User: Which surface of the phage head-tail joining protein does this nanobody cover?

Target: MLTINAPIFDIDGSEIIDDPDQSGLSQFGRRNSRVATLDGGASVNDFGYSDADRTLDIEWRPASRGQADNVARMVKAYSRLIVSCREGCFLGAPDQFTPGENTVHLRIFVERRLDQ

Starting nanobody: QVQLQESGGGLVAAGGSLRLSCAASGNVGSIIMTGWYRQAPGKERELVASILVDGEPNYADSVKGRFTISRDNAKNTVYLAMASLKPEDTAVYYCAARTKDIDPERYRGYGGYDYWGQGTQVTVSS

Computed backbone of the complex, before any changes:
Amino acid sequence: MLTINAPIFDIDGSEIIDDPDQSGLSQFGRRNSRVATLDGGASVNDFGYSDADRTLDIEWRPASRGQADNVARMVKAYSRLIVSCREGCFLGAPDQFTPGENTVHLRIFVERRLDQ
Amino acid sequence: QVQLQESGGGLVAAGGSLRLSCAASGNVGSIIMTGWYRQAPGKERELVASILVDGEPNYADSVKGRFTISRDNAKNTVYLAMASLKPEDTAVYYCAARTKDIDPERYRGYGGYDYWGQGTQVTVSS
């Protein structure tokens, strides 16, 4: 279970995703076997990221068309969204929102964690 | 679950100041954002200010420069310092908290989270 939230109070500013595709969430914590610097590469820790590469990919089957439309609205309305899930709570910029035939994909560049 | 208790409301002359407090109890570690809404008679409820758990504030345009939201993590309390108060600031002020706890039955109609205080009246006399 995961929630997508507006960065301020918004009367429709939360959507609950009961069964998200796990592939998108694991990408945030992915380990990387390479080490590179950020200005000519990036440094990597146990989660396999640099600040420049920190991405959440969320893919799910919407509970309704209304849910997909409301996520699209929030993506357009806000420069940042909050994602809360078992792995943590993240503030980030939506980069890509792709509605497909059966599933919806939202990519978020994580700015910072809120649960540390 | 989280409980919220507002305090600090009252009657104040125009140009005066008040500080509202919102004390949180229960599962306070789950809170990711706390905010203040207000509702004047005959008007819709509006966001006044919010603060993320890491201290980043956000303000409605109508209160920028006059109101300051802050938090005291040791006391689990969020404050709204209101200065240069005007009669149009007269309203019931509600504290609200958004949590990372996921309860589908509680995400309806108010930004998806979850817990509201009972409100505190602020009256600004001309």

Reply: It covers several strands and their neighbouring loops. The target's Pro7-Ile8-Phe9 loop lies against CDR1 and the framework, its Arg80 and Arg112 pair with acids in CDR2, and its Thr3, Asn5 and Ile16 meet CDR3. Numbering is sequential along each chain, with no antibody scheme. All structures and binding effects here are computed; none of these binders has been made or measured.

User: What does Y107H do to the binder's affinity for the target?

Reply: It raises predicted affinity, so this mutant becomes the incumbent, the design on which further substitutions are made. In CDR3, Tyr107 rests against target Ile16, whereas the smaller histidine only grazes target Ser14. These contacts do not explain the gain.

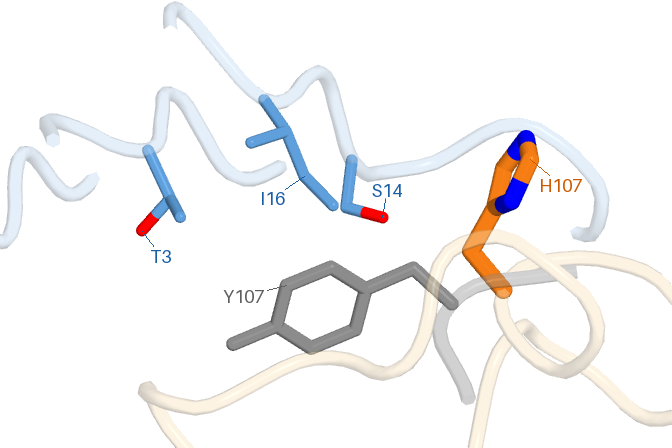
Y107H beside target Thr3, Ser14 and Ile16, with the old side chain gray, the new one orange and target residues blue. Each close-up shows one of several predicted models, with close polar atoms joined by dashes; the text follows the consensus of the predictions, so the two can differ.

User: Tell me if I102L compromises binding.

Reply: No, predicted binding is about the same, and the incumbent stays. Its CDR3 Ile102 has no settled contact, while leucine reaches target Met1 and Thr3. Moving the side chain's branch adds contact without a clear benefit.

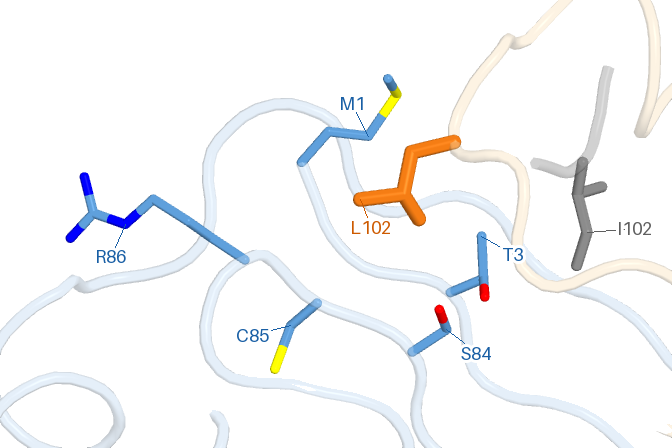
I102L near target Met1, Thr3, Ser84, Cys85 and Arg86, with the old binder laid onto the new pose.

User: A basic question: what do L52Y and R98M together do to affinity?

Reply: They raise it in the prediction, and both are kept. In CDR2, Leu52 only brushes target Pro7 and Ile82, while tyrosine lies against Leu91 and Leu114. In CDR3, Arg98 skims target Asn5 and Gly13, while methionine settles on Asn5 and Ile82. A larger ring and an uncharged chain plausibly suit these largely nonpolar partners, though neither can be credited alone. Binder His107 also gains hydrogen bonds to target Asn5 and Ser14, and binder Ile102 reaches target Leu2.

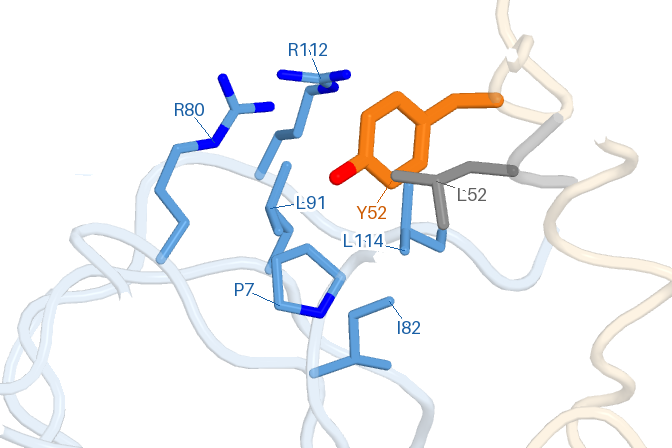
L52Y among target Pro7, Ile82, Leu91 and Leu114.

User: What does N58F do to affinity?

Reply: It lowers predicted affinity, so Asn58 stays. This CDR2 asparagine lightly touches target Ile8, but phenylalanine finds no stable partner, and binder Ile102 loses target Leu2. The ring may add hydrophobic surface with nowhere to bury it.

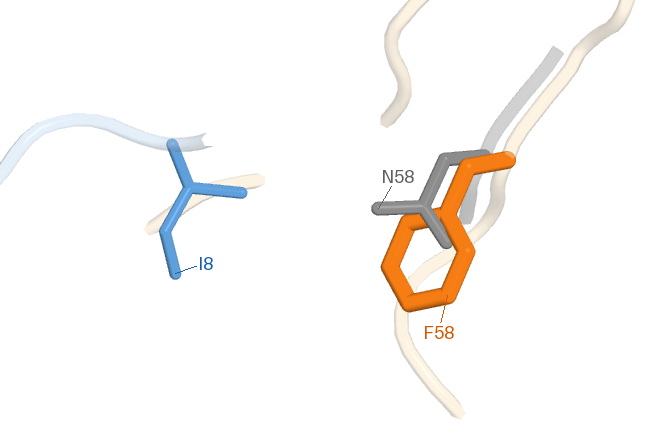
N58F beside target Ile8.

User: Tell me if I102L compromises binding in the present incumbent.

Reply: No, modelled binding is intact but no better, so Ile102 stays. Isoleucine now covers target Met1, Leu2 and Thr3; leucine moves to Ser84 and Cys85, while binder Tyr110 gains contact with target Phe9. One patch seems to be traded for another of similar value.

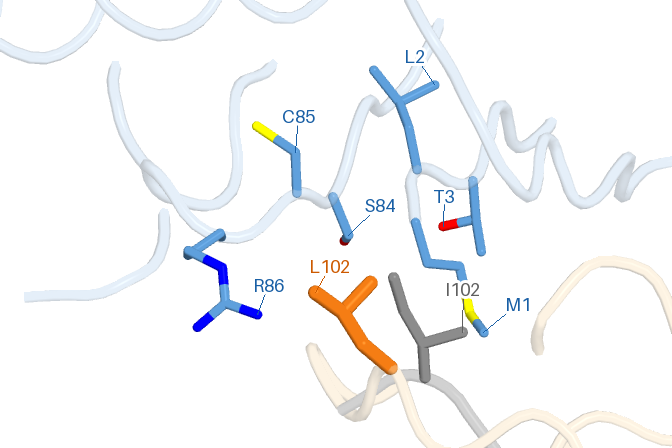
I102L with target Met1, Leu2, Thr3, Ser84 and Cys85.

User: In simple terms, what do N58W and M98F do to affinity?

Reply: They sharply reduce predicted affinity, and neither is kept. Binder Asn58 grazes target Ile8 and binder Met98 fits against target Asn5 and Ile82, but the mutant cannot be placed reliably on the target. Rigid rings may crowd these sites, though the blame cannot be divided.

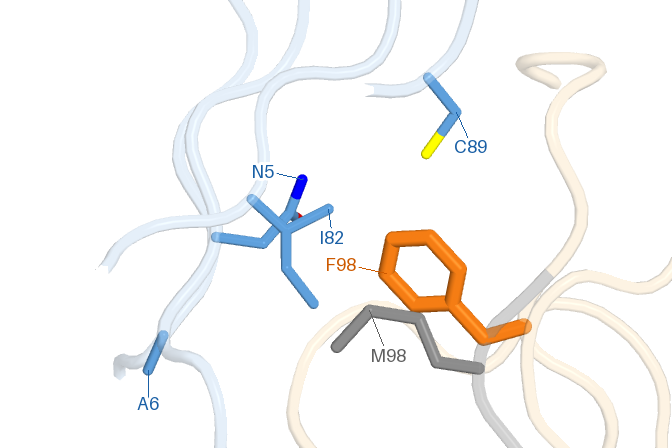
M98F near target Asn5, Ala6, Ile82 and Cys89.

User: What does V53T do to the binder's affinity?

Reply: It lowers computed affinity, so Val53 stays. Either CDR2 side chain makes only glancing contact with target Leu114. Elsewhere, binder Asp54 loses its packing against target Arg112, and binder Ile102 leaves target Leu2. Replacing a methyl with a hydroxyl preserves shape, so added polarity may be unsettling the loop.

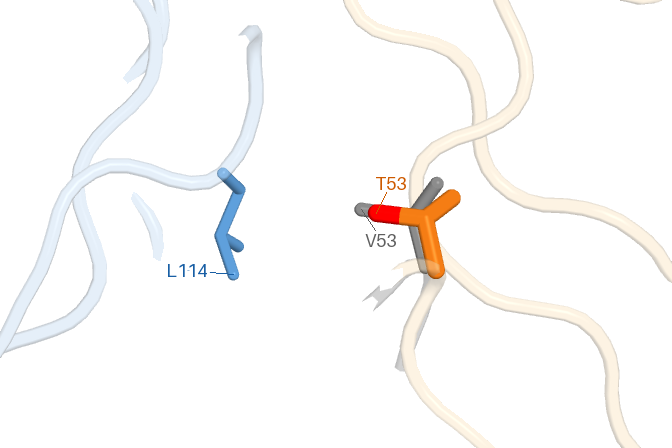
V53T beside target Leu114.

User: Tell me if G111D compromises binding.

Reply: Yes, predicted binding is severely compromised, and glycine stays. Gly111 in CDR3 skims target Phe9, Asp10, Ile11, Gly13 and Ser14; with aspartate, no dependable bound arrangement emerges. There may be little room for a side chain, and target Asp10 could also repel the new charge.

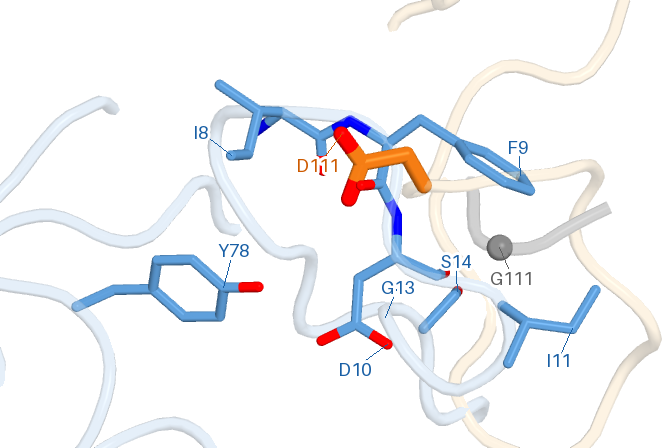
G111D laid onto the earlier design's pose, near target Phe9, Asp10, Ile11, Gly13 and Ser14.

User: Another basic question: what does H107S do to affinity?

Reply: It reduces expected affinity, so His107 stays. The histidine lies against target Thr3 and Ile16 and hydrogen-bonds to Asn5 and Ser14. Serine holds none of these, probably because it is too short. Binder Pro104 picks up target Ile16, but binder Ile102 loses target Met1 and Leu2.

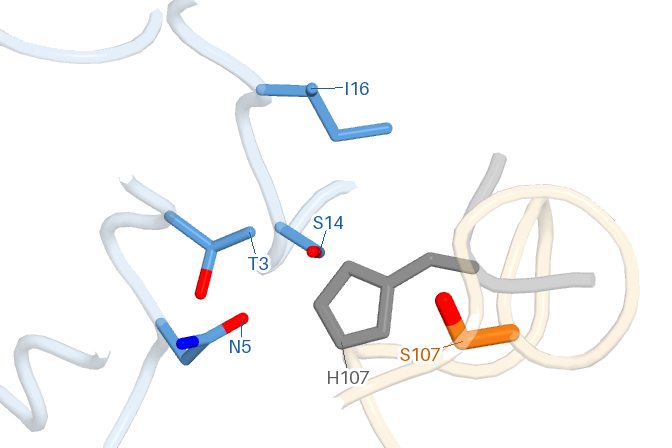
H107S with target Thr3, Asn5, Ser14 and Ile16.

User: What do Y52W and G111P do to affinity?

Reply: They greatly lower predicted affinity, and both are dropped. Binder Tyr52 covers target Leu91 and Leu114, and binder Gly111 runs close to the target's Phe9 loop, but the mutant has no credible docking. Tryptophan adds bulk and proline restricts the backbone; either could be responsible.

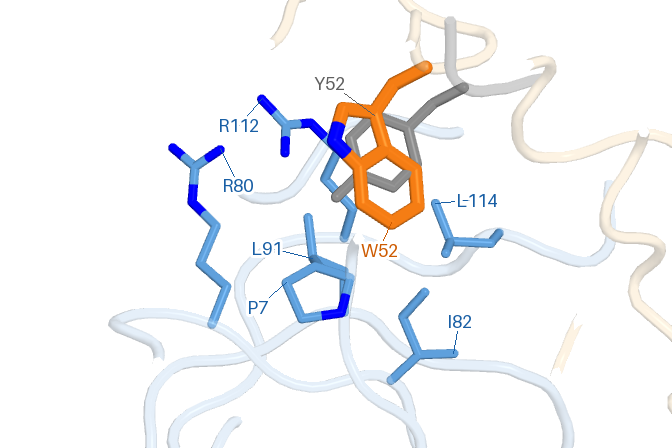
Y52W among target Pro7, Ile82, Leu91 and Leu114.

User: Tell me if Y52A compromises binding.

Reply: Yes, modelled binding suffers badly, and Tyr52 stays. Alanine removes the ring that meets target Leu91 and Leu114, and the complex becomes uncertain. As a lone substitution, this suggests that filling the space beside those leucines matters.

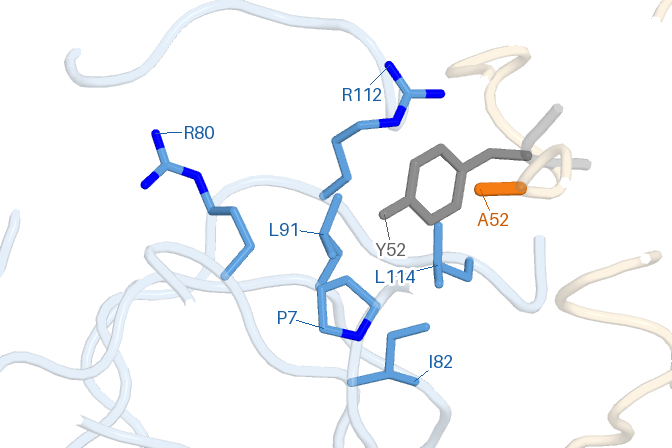
Y52A with target Pro7, Ile82, Leu91 and Leu114.

User: Put simply, what do Y52D, P104Y and Y110K do to affinity?

Reply: They reduce predicted affinity steeply, and none is kept. Binder Asp52 trades the target leucines for a salt bridge to Arg112, while binder Glu56 loses its bridges to target Arg80 and Arg112, so the new acid may simply displace an existing one. In CDR3, residue 104 meets target Met1 either way, residue 110 shifts its faint contact from target Phe9 to Ile11, and Met98 loses target Asn5. No single substitution is isolated as the cause.

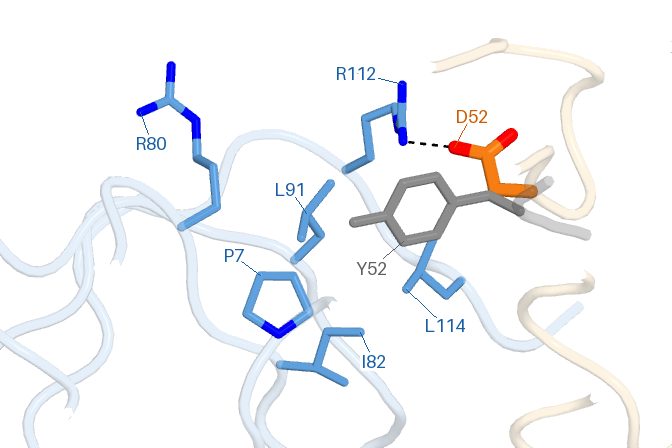
Y52D near target Arg80, Leu91, Arg112 and Leu114.

User: What does M33L do to the binder's affinity?

Reply: It raises predicted affinity, and this mutant becomes the incumbent. Both CDR1 side chains sit against target Pro7, and binder Ile102 loses target Leu2, so the contacts offer no explanation. Leucine is less flexible than methionine and may cost less to hold against the proline ring.

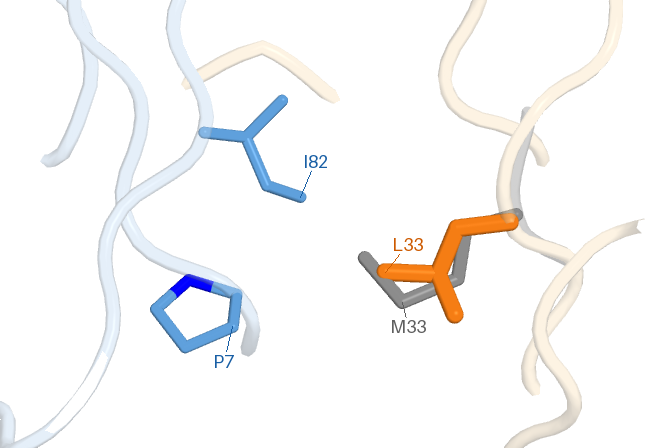
M33L beside target Pro7 and Ile82.

User: Tell me if L33A compromises binding.

Reply: Yes, computed binding is far weaker, so Leu33 stays. Leucine rests on target Pro7, whereas the alanine mutant finds no convincing placement. With methionine workable and leucine better, the position appears to need a nonpolar side chain with enough reach.

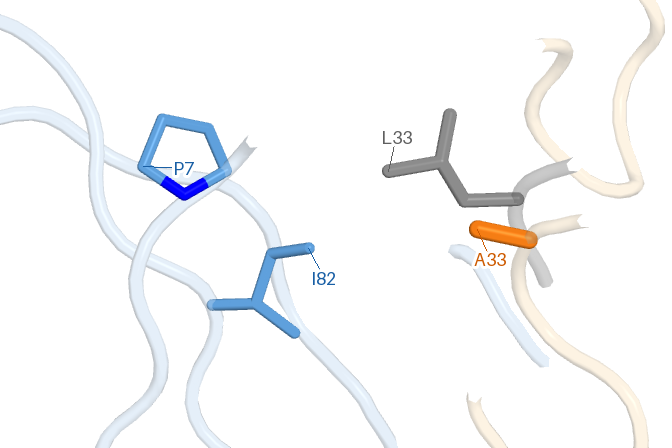
L33A beside target Pro7 and Ile82.

User: At the simplest level, what do D54E, G111S and Y113I do to affinity?

Reply: They greatly reduce predicted affinity, and the incumbent stands. In CDR2, Asp54 forms a salt bridge with target Arg112. In CDR3, Gly111 skirts the target loop, while Tyr113 hydrogen-bonds to the backbone of target Pro7 and leans on Ile8 and Phe9. The mutant's contacts are too uncertain to read, so the longer acid, the added side chain and the lost ring all remain suspects.

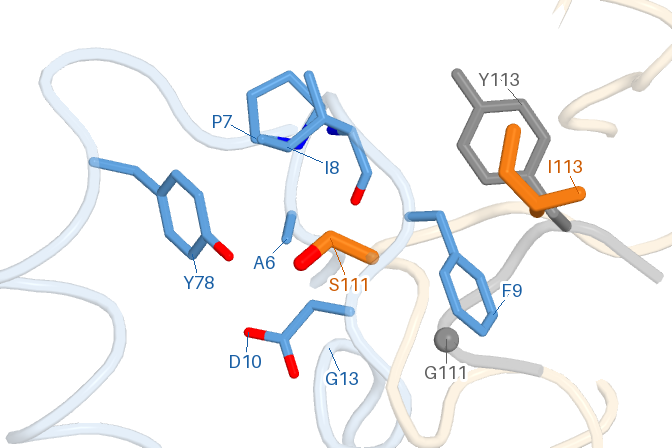
G111S and Y113I laid onto the earlier design's pose, near target Pro7, Ile8, Phe9, Asp10 and Gly13.

User: What do D54N, G111Y and Y113R do to affinity?

Reply: They lower modelled affinity drastically, and none is carried forward. Asparagine removes the charge facing target Arg112, tyrosine adds bulk beside the target loop, and arginine puts a charge where a ring meets target Ile8 and Phe9. Each could hurt, but there is no trustworthy complex to inspect.

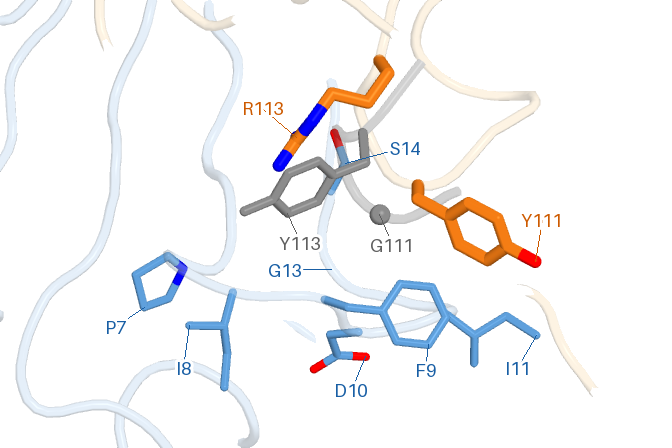
G111Y and Y113R near target Pro7, Ile8, Phe9, Asp10 and Ile11.

User: Tell me if K100L, G109Y and Y113F compromise binding.

Reply: They don't; they strengthen predicted binding, and all three CDR3 substitutions join the incumbent. Leu100 keeps lysine's contact with target Cys89 and adds Asp115. Tyr109, like glycine, only brushes target Ile11. Phe113 gives up the hydrogen bond but nestles against target Pro7, Ile8 and Phe9. Binder Arg108 gains target Ile16, while binder Ile32, Ile102 and Pro104 lose target Cys89, Ser84 and Met1, respectively. Better nonpolar packing is a plausible reason, though the credit belongs to the set.

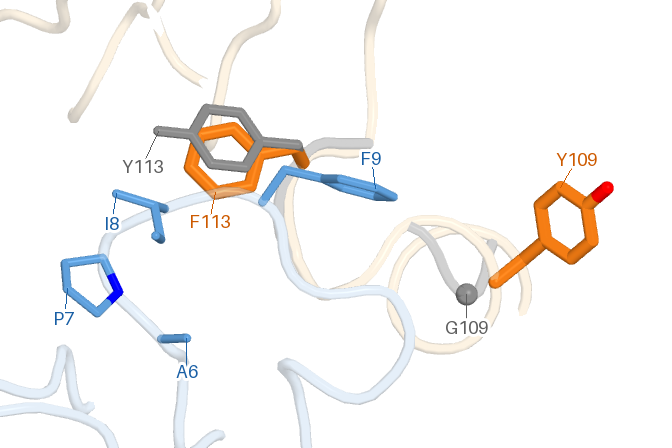
Y113F and G109Y with target Ala6, Pro7, Ile8 and Phe9.

User: A simple question: what does P104V do to affinity?

Reply: It leaves predicted affinity about where it is, so Pro104 stays. This CDR3 proline grazes target Met1 and Ile16, while valine presses more closely on Ile16 without evident benefit.

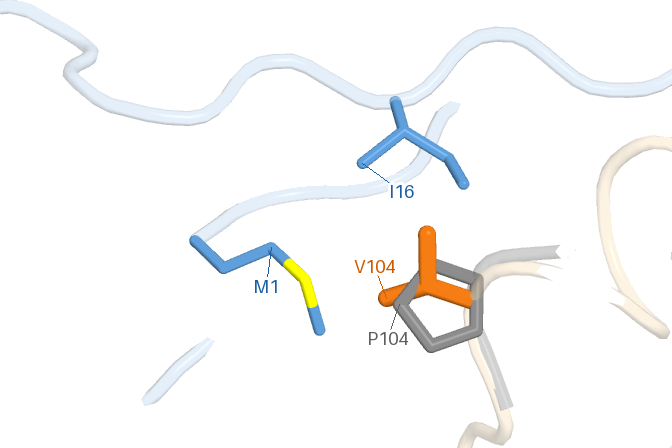
P104V beside target Met1 and Ile16.

User: Which design comes out best overall?

Reply: The incumbent carrying M33L, L52Y, R98M, K100L, Y107H, G109Y and Y113F. It is predicted to bind far better than the starting nanobody, and its interface is modelled with confidence.

Its sequence is: QVQLQESGGGLVAAGGSLRLSCAASGNVGSIILTGWYRQAPGKERELVASIYVDGEPNYADSVKGRFTISRDNAKNTVYLAMASLKPEDTAVYYCAAMTLDIDPERHRYYGGFDYWGQGTQVTVSS

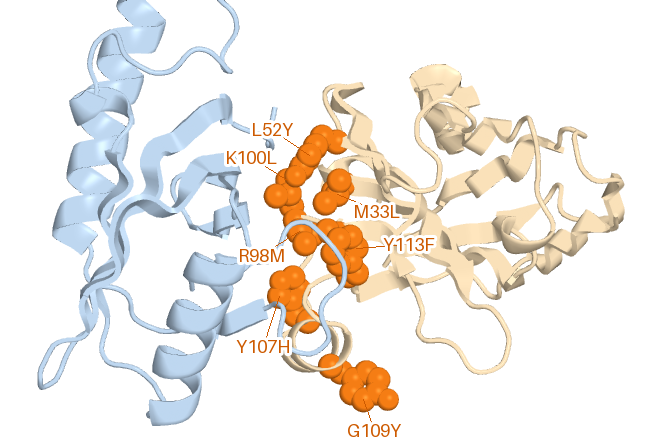
The whole final complex, with the target pale blue, the binder pale orange and side chains that differ from the start as orange spheres.

User: What does this target want from a binder?

Reply: The predictions favor nonpolar cover for the target's Pro7-Ile8-Phe9 loop. The binder supplies it with leucine at 33 and an aromatic ring at 113, supported by framework Tyr37, Leu47 and Trp116. They also favor tyrosine at 52 against target Leu91 and Leu114, with valine beside it at 53. Binder Met98 and Leu100 extend the packing to target Ile82 and Cys89, although each is favored only as part of a combined change.

The favored polar contacts come from binder Asp54 and Glu56, acids facing the target's Arg80 and Arg112 patch, and from binder His107, which reaches target Asn5 and Ser14. Binder positions 102 and 104 tolerate the modest nonpolar swaps tried.

The predictions argue against shrinking binder residues 33 or 52 to alanine, shortening 107 to serine, making 53 polar or placing a large aromatic at 58. They also favor keeping Gly111 beside the target loop: every mutant that replaces it is predicted to bind far worse, though only aspartate is tried there alone.